User: What is the target, and where does the binder sit?

Advisor: It is the delta subunit of ATP synthase from a Terrabacteria-group bacterium, possibly just one domain of it. The site is a mostly helical surface mixing hydrophobic and charged side chains. All structures and outcomes here are computed, and none has experimental backing.

User: The target sequence is: MPTRSSSTRRFERWRLVGAAAKRYARAIFELAEEEKKVDQWSQRLELVRQILANEQVRQVVRNPSIPTEERVAFVEKLDLPGLGAEGLNLLRLLVSNHRVDQADEIAAEFMSLADEAAGRIRATATTAVELSAADRDGFAKDLSAGIGKDVRLEVSVDPAILGGLVLQIGDRLLDASVAGRLQQLRRQVVTR

The starting 63-residue minibinder, our first parent sequence, is: DAERFARMSPREQIKEQIRTGYPLRASEEAFQRLVARNGDEARELIRDVMPEFGFSEAARRAQ

Predicted complex (target, then binder):
Amino acid sequence: MPTRSSSTRRFERWRLVGAAAKRYARAIFELAEEEKKVDQWSQRLELVRQILANEQVRQVVRNPSIPTEERVAFVEKLDLPGLGAEGLNLLRLLVSNHRVDQADEIAAEFMSLADEAAGRIRATATTAVELSAADRDGFAKDLSAGIGKDVRLEVSVDPAILGGLVLQIGDRLLDASVAGRLQQLRRQVVTR
Amino acid sequence: DAERFARMSPREQIKEQIRTGYPLRASEEAFQRLVARNGDEARELIRDVMPEFGFSEAARRAQ
Repeated sequence: MPTRSSSTRRFERWRLVGAAAKRYARAIFELAEEEKKVDQWSQRLELVRQILANEQVRQVVRNPSIPTEERVAFVEKLDLPGLGAEGLNLLRLLVSNHRVDQADEIAAEFMSLADEAAGRIRATATTAVELSAADRDGFAKDLSAGIGKDVRLEVSVDPAILGGLVLQIGDRLLDASVAGRLQQLRRQVVTR
Repeated sequence: DAERFARMSPREQIKEQIRTGYPLRASEEAFQRLVARNGDEARELIRDVMPEFGFSEAARRAQ
């Protein structure tokens, strides 16, 4: 009977990737605060993210047959309005250090830092169907009024909740979904 | 210079690279090598990608 015990090493290496993305986001955020351009940097990060998500761009910047300097030379030509010199330098840095696939994580962490610094509360609403922009804005405004702080609302769609919503604000969870209410009624009726 | 850069912390190095572009800028020779490898396809790719982001050629050329 063979015995094996070597599977745990794979999970330990996995955890280090997130730390690097956080380091980049922290550095960018500190620079943005020093420049008093946090909102501008949010827009720059969105442009960088969109450029690096473009499939034609990815065929160059992720191609192992293209030397790194040539990949950087390519992206330097994508100097879009709104990037500015510093935004273009970030694009160069991510390509040069082979971090093009971490752009989404870096941007998300930057936004988290910006919200924290502004005193905004992050809320996540899960709904069964997509909300209109007007409904999303109205809900965010109602939450802000009720809490007394600015709320940045993110919405995701999960048809499995059947209807209603699940709302997370900070570390608090409110389950007002149809799926959750049916589960609750089941427990009350069956009475174990 | 390179000595001052090497003495910075990793976070300071990231900030300096973003602020200045040192030592990230590619050479024109590197771009010409990319073009030689792929011919006009590389130039056409750049031309085709710029409109997808909604920026006018006139605004870009004013730089």

Is predicted binding impaired by the binder mutations L34F, I46A and M50Y?

Advisor: No, it's preserved. In helix 3, Phe34 keeps leucine's contacts and also reaches target Val60. In helix 4, Ala46 lets go of target Phe74, Lys77 and Leu78, while Tyr50 trades target Leu80 for Lys77. Gains and losses may cancel, and the parent sequence stays.

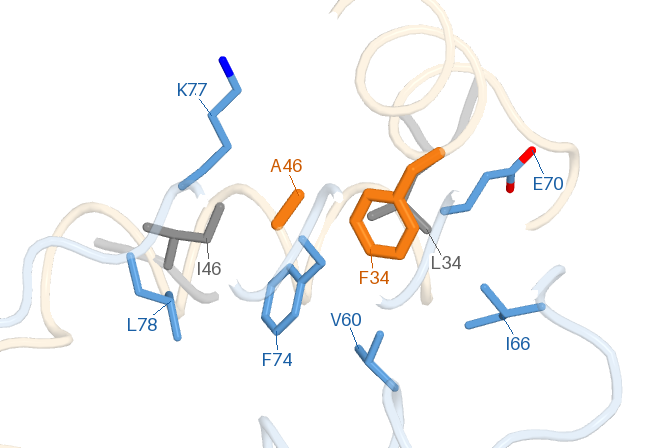
L34F and I46A near target Val60, Phe74 and Leu78, with old side chains gray, new ones orange and target residues blue. Throughout, dashed lines are the polar contacts of just the one model drawn; the description keeps to bonds found in a majority of the models.

User: What is the predicted consequence of F31L with R33G?

Advisor: Decline. Leu31 still meets target Ala73 and Lys77, but Gly33 gives up salt bridges to target Glu69 and Glu70. Glycine also tends to destabilize helices, so either effect could contribute.

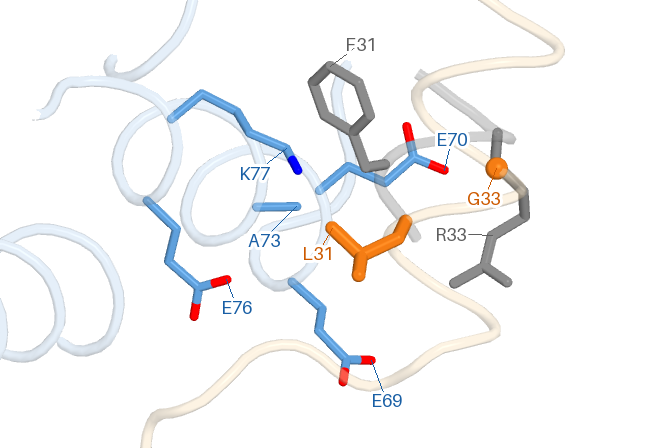
F31L and R33G near target Glu69, Glu70, Ala73 and Lys77.

User: Which way should E52M, F55K and R60Y shift affinity?

Advisor: Neither way; predicted affinity is about unchanged. Met52 loses a hydrogen bond to target Asn54. Lys55, in a loop, leaves target Leu47 and Pro81 but meets Leu80 and bonds to the Asp79 backbone, perhaps compensating. Binder position 60 makes no lasting contact either way. Nothing carries forward.

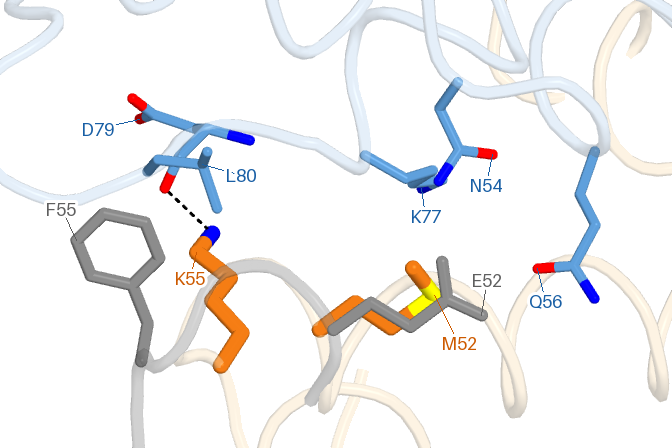
F55K and E52M near target Asn54, Asp79 and Leu80, with the old binder laid onto the new pose.

User: Is the design with G21S, A26L and E28S an improvement over the parent sequence?

Advisor: No, it's predicted to be a large step backward, with no reliable binding arrangement from which to read contacts. In the parent sequence, Gly21 grazes target Asn89, Glu28 pairs with target Lys77, and Ala26 nestles against target Val72 and Ala73 while its backbone bonds to Glu76. Leucine may crowd that spot, but the cause isn't isolated.

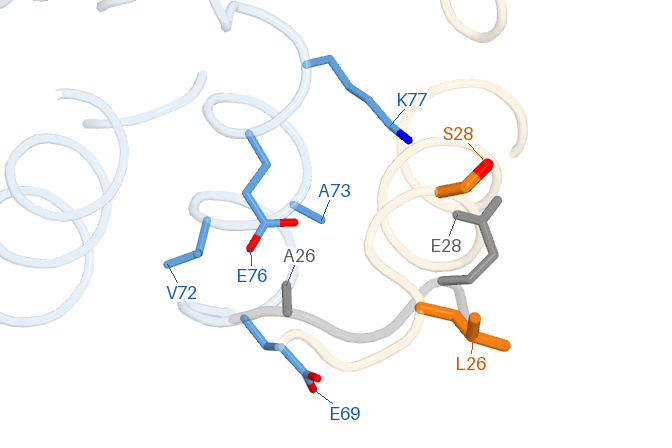
A26L and E28S laid onto the earlier design's pose, near target Val72, Ala73, Glu76 and Lys77.

User: Compared with the parent sequence, do L24E, L34A and E52Q improve predicted binding?

Advisor: No, it declines. Loop residue Glu24 replaces leucine's packing against target Arg92 and Leu93 with a backbone hydrogen bond to Arg92. Ala34 no longer reaches target Ile66 or Phe74. Gln52 adds a hydrogen bond to target Gln56, but the lost hydrophobic contact probably matters more.

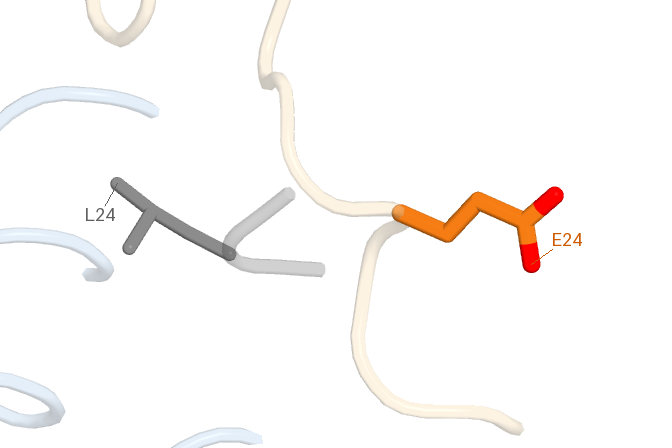
L24E, with the old binder laid onto the new pose and no target residue close enough to draw.

User: How would F31W, D48N and F55Y change the interaction?

Advisor: They are predicted to strengthen it, and this design becomes the parent sequence. Trp31 keeps target Ala73 and Lys77, and its larger ring also reaches Phe74. Asn48 brushes target Gln56, and Tyr55 keeps target Pro81 while trading Leu47 for Leu80. Extra aromatic packing is a plausible reason, though the mutations share the credit.

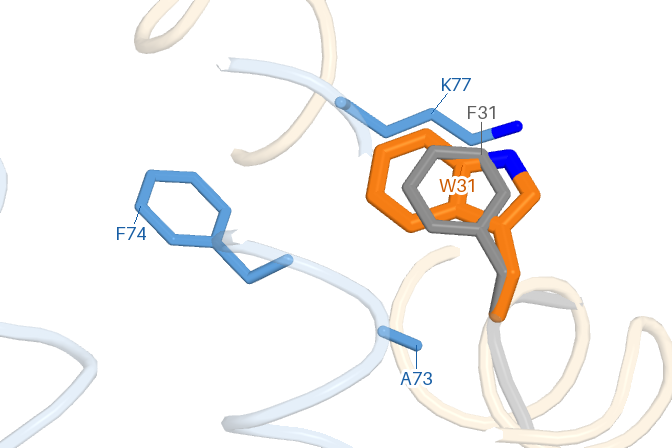
F31W beside target Ala73, Phe74 and Lys77.

User: Is predicted binding impaired by I14V, R37A and I46H?

Advisor: Yes, impaired. Val14, in helix 2, retains target Tyr24 and Ala27. Ala37 loses the salt bridge to target Glu70, and His46 gives up target Phe74 while bonding to the Lys77 backbone. Since an earlier design tolerates Ala46, the missing salt bridge is a reasonable suspect.

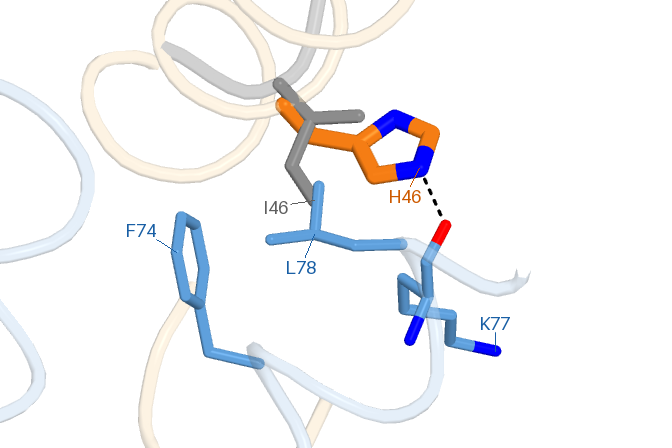
I46H beside target Phe74, Lys77 and Leu78.

User: What verdict describes the predicted effect of L24Y with R37N?

Advisor: Decline. Tyr24 keeps leucine's partners, reaches target Ser96 and hydrogen-bonds to target Asn97. However, neutral Asn37 only grazes target Glu70, and binder Ile18 loses target Leu93. The new contacts apparently don't make up for those losses.

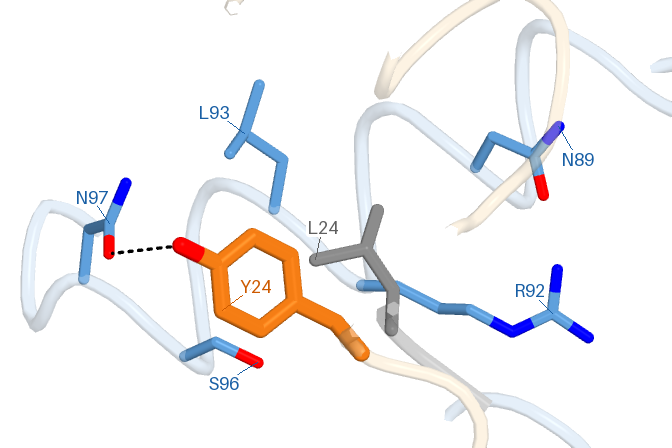
L24Y near target Arg92, Leu93, Ser96 and Asn97.

User: In which direction do R19Y, L34Y and M50S move predicted affinity?

Advisor: Neither, so the parent sequence stands. Tyr19 exchanges a salt bridge with target Glu34 for contact with Leu31. Tyr34 adds target Val60, as phenylalanine does. Ser50 abandons packing against target Leu78 and Leu80 but bonds to the Leu78 backbone. These trades may balance.

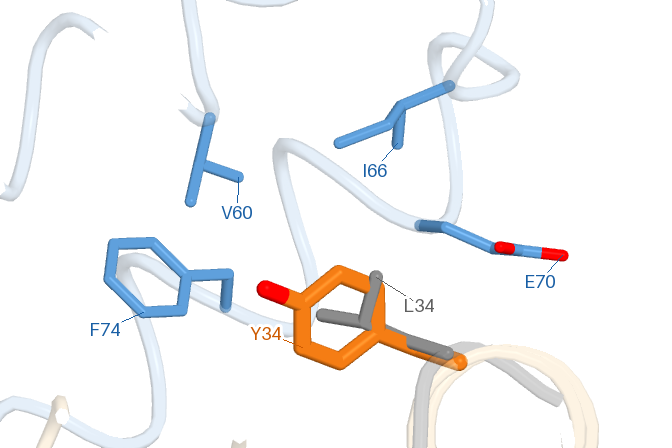
L34Y among target Val60, Ile66, Glu70 and Phe74.

User: Is the design with I14L, A26G and R37F an improvement?

Advisor: No, it's a predicted step backward. Leu14 adds target Arg23 and Leu93, but Gly26, despite keeping its backbone bond, has no methyl group to rest against target Val72 and Ala73. Phe37 cannot pair with target Glu70. Either loss could outweigh the gain.

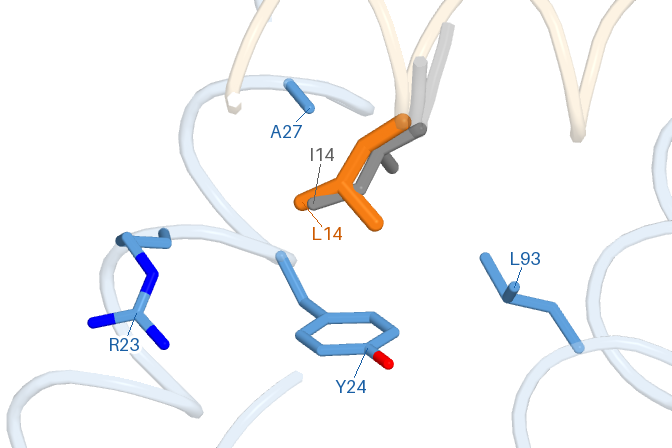
I14L near target Arg23, Tyr24, Ala27 and Leu93.

User: Against the parent sequence, do L24F, R37H and L45N improve predicted binding?

Advisor: No, it declines. Phe24 trades target Arg92 for Ser96, and Asn45 keeps target Phe74 but loses Gln56. His37, probably mostly uncharged, forms no salt bridge with target Glu70. That loss recurs in weaker designs, though always alongside other mutations.

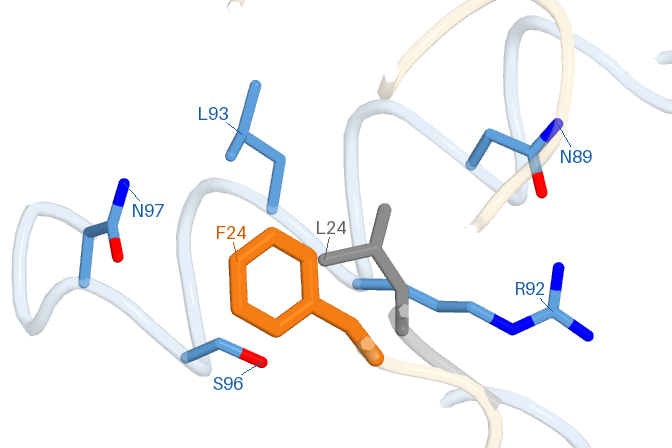
L24F near target Arg92, Leu93 and Ser96.

User: How would L34A, E52M and A59V change the interaction?

Advisor: They are expected to weaken it. Ala34 again falls short of target Ile66 and Phe74, Met52 loses the bond to target Asn54, and binder position 59 stays clear of the target. E52M is tolerated in an earlier design, so the hydrophobic gap at 34 is the likelier cause.

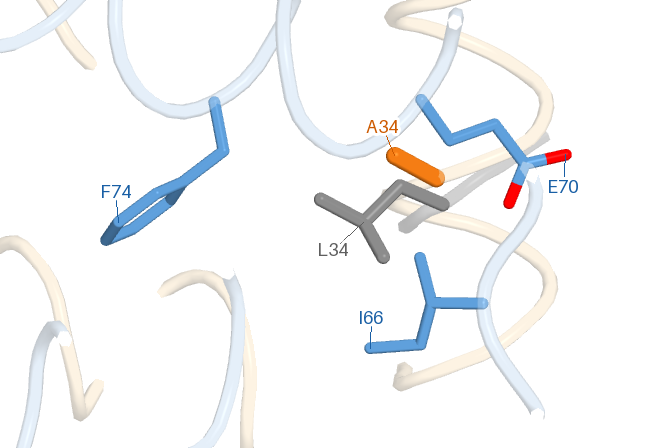
L34A near target Ile66, Glu70 and Phe74.

User: Is predicted binding impaired by L34F, M50Y and P51V?

Advisor: Not at all; it's enhanced, making this the parent sequence. Phe34 extends to target Val60. Tyr50 keeps target Leu78 and Leu80 and bonds to the backbone of Lys77 and Asp79. Binder Asn48 and Glu52 gain hydrogen bonds to target Gln56. Val51 makes no lasting contact, but removing proline may relax helix 4. L34F and M50Y bring no gain in the earlier design with I46A, so their surroundings seem to matter.

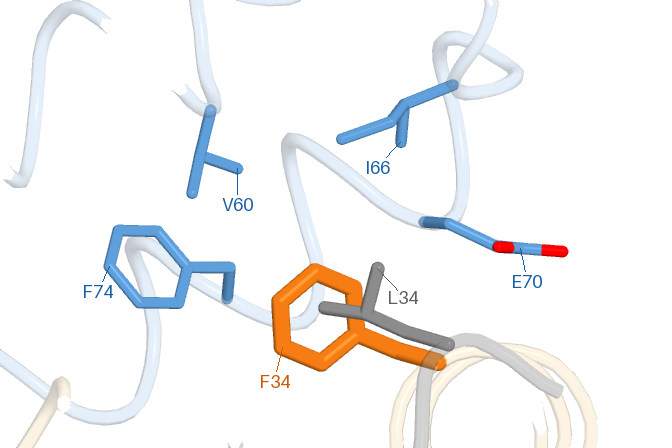
L34F among target Val60, Ile66, Glu70 and Phe74.

User: What is the predicted effect of I18M with Y50R?

Advisor: None. Met18 keeps target Leu31, Leu90 and the backbone bond to Asn89, but loses Ile28, Trp41, Glu86 and Leu93. Arg50 still bonds to the target's backbone, now at Lys77 and Leu78, and binder Glu28 gains a salt bridge to Lys77. The contacts don't readily explain why the losses cost so little. Neither mutation is kept.

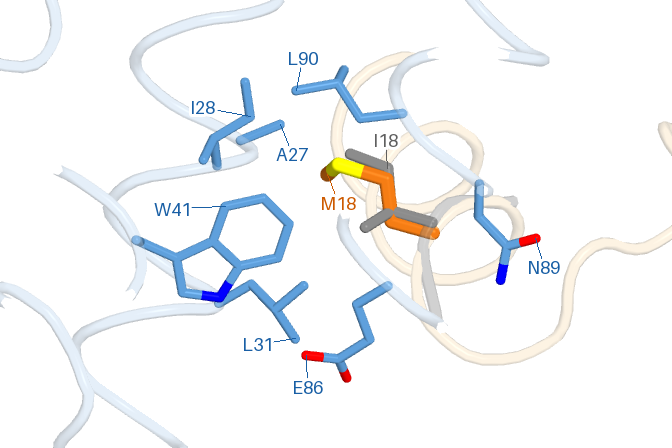
I18M near target Ile28, Leu31, Trp41 and Leu90.

User: Which way should K15L, A26I and V49K shift affinity?

Advisor: Downward, by prediction. Leu15 forfeits salt bridges with target Glu30 and Glu34. Ile26 touches more of the target but loses the backbone bond to Glu76. Lys49 leaves target Val57, meets Leu80 and bonds to the Lys77 backbone. The lost polar pairings may be the main cost.

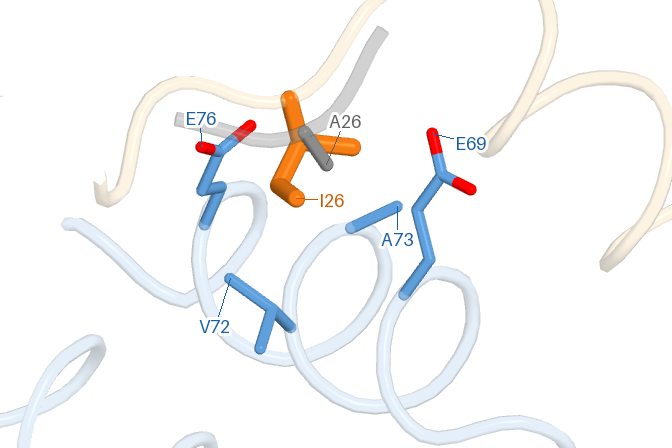
A26I near target Glu69, Val72, Ala73 and Glu76.

User: Is the design with I14V, G21E and Y55S an improvement?

Advisor: No, it's a predicted step backward. Glu21 gains a salt bridge to target Arg92, but Val14 loses target Arg23 and Ser55 loses target Pro81. Reduced packing could be responsible, as could removing a glycine that lets the loop bend.

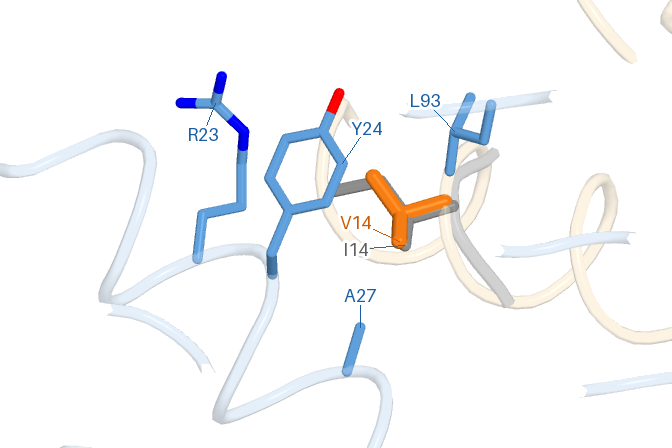
I14V near target Arg23, Tyr24 and Ala27.

User: Compared with the parent sequence, do P23G and A62V improve predicted binding?

Advisor: Yes, it improves, and both mutations are kept. Neither loop position has lasting contact with the target before or after, so the contacts explain little. Binder Leu24 newly meets target Asn89, perhaps because neighboring Gly23 lets the loop settle differently.

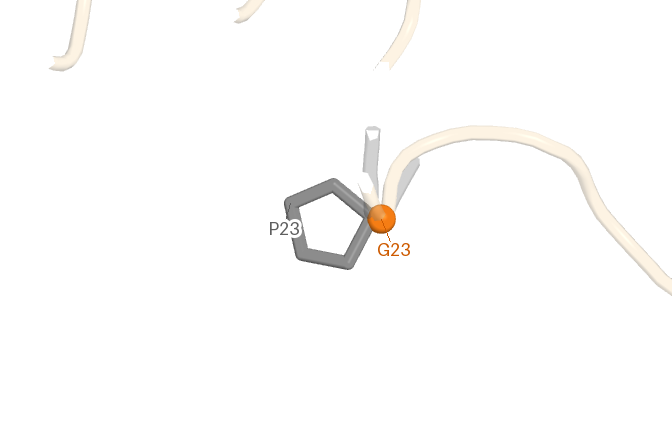
P23G, with no target residue close enough to draw.

User: Which design is best overall?

Advisor: That last one, carrying P23G, F31W, L34F, D48N, M50Y, P51V, F55Y and A62V. Its predicted binding is far better than the starting design's, with a confidently modelled interface.

Its sequence is: DAERFARMSPREQIKEQIRTGYGLRASEEAWQRFVARNGDEARELIRNVYVEFGYSEAARRVQ

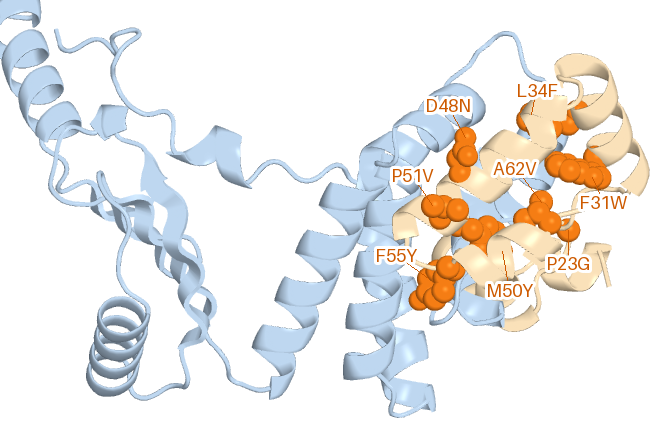
The final complex, with the target pale blue, the binder pale orange and side chains that differ from the start as orange spheres.

User: What does this target want from a binder?

Advisor: The predictions favor large hydrophobic side chains around target Phe74, with binder Trp31 and Phe34 supported by Leu45 and Ile46. They favor Tyr50, which combines packing with bonds to the target's backbone, and Tyr55 against target Pro81, though both positions show some tolerance. Binder Ile14, Ile18 and Leu24 cover the hydrophobic surface around target Ala27, Leu31 and Leu93.

They also favor positive charges facing the target's glutamates: binder Lys15 toward Glu30 and Glu34, and Arg33 and Arg37 toward the Glu69 and Glu70 patch. Alanine seems to suit binder position 26, offering close packing while keeping its backbone bond.

The predictions argue against removing those charges, shrinking position 34, or replacing Ile14, Leu24 or Ala26, even with residues that touch more of the target. Since every design changes several residues at once, each single-position preference remains an inference.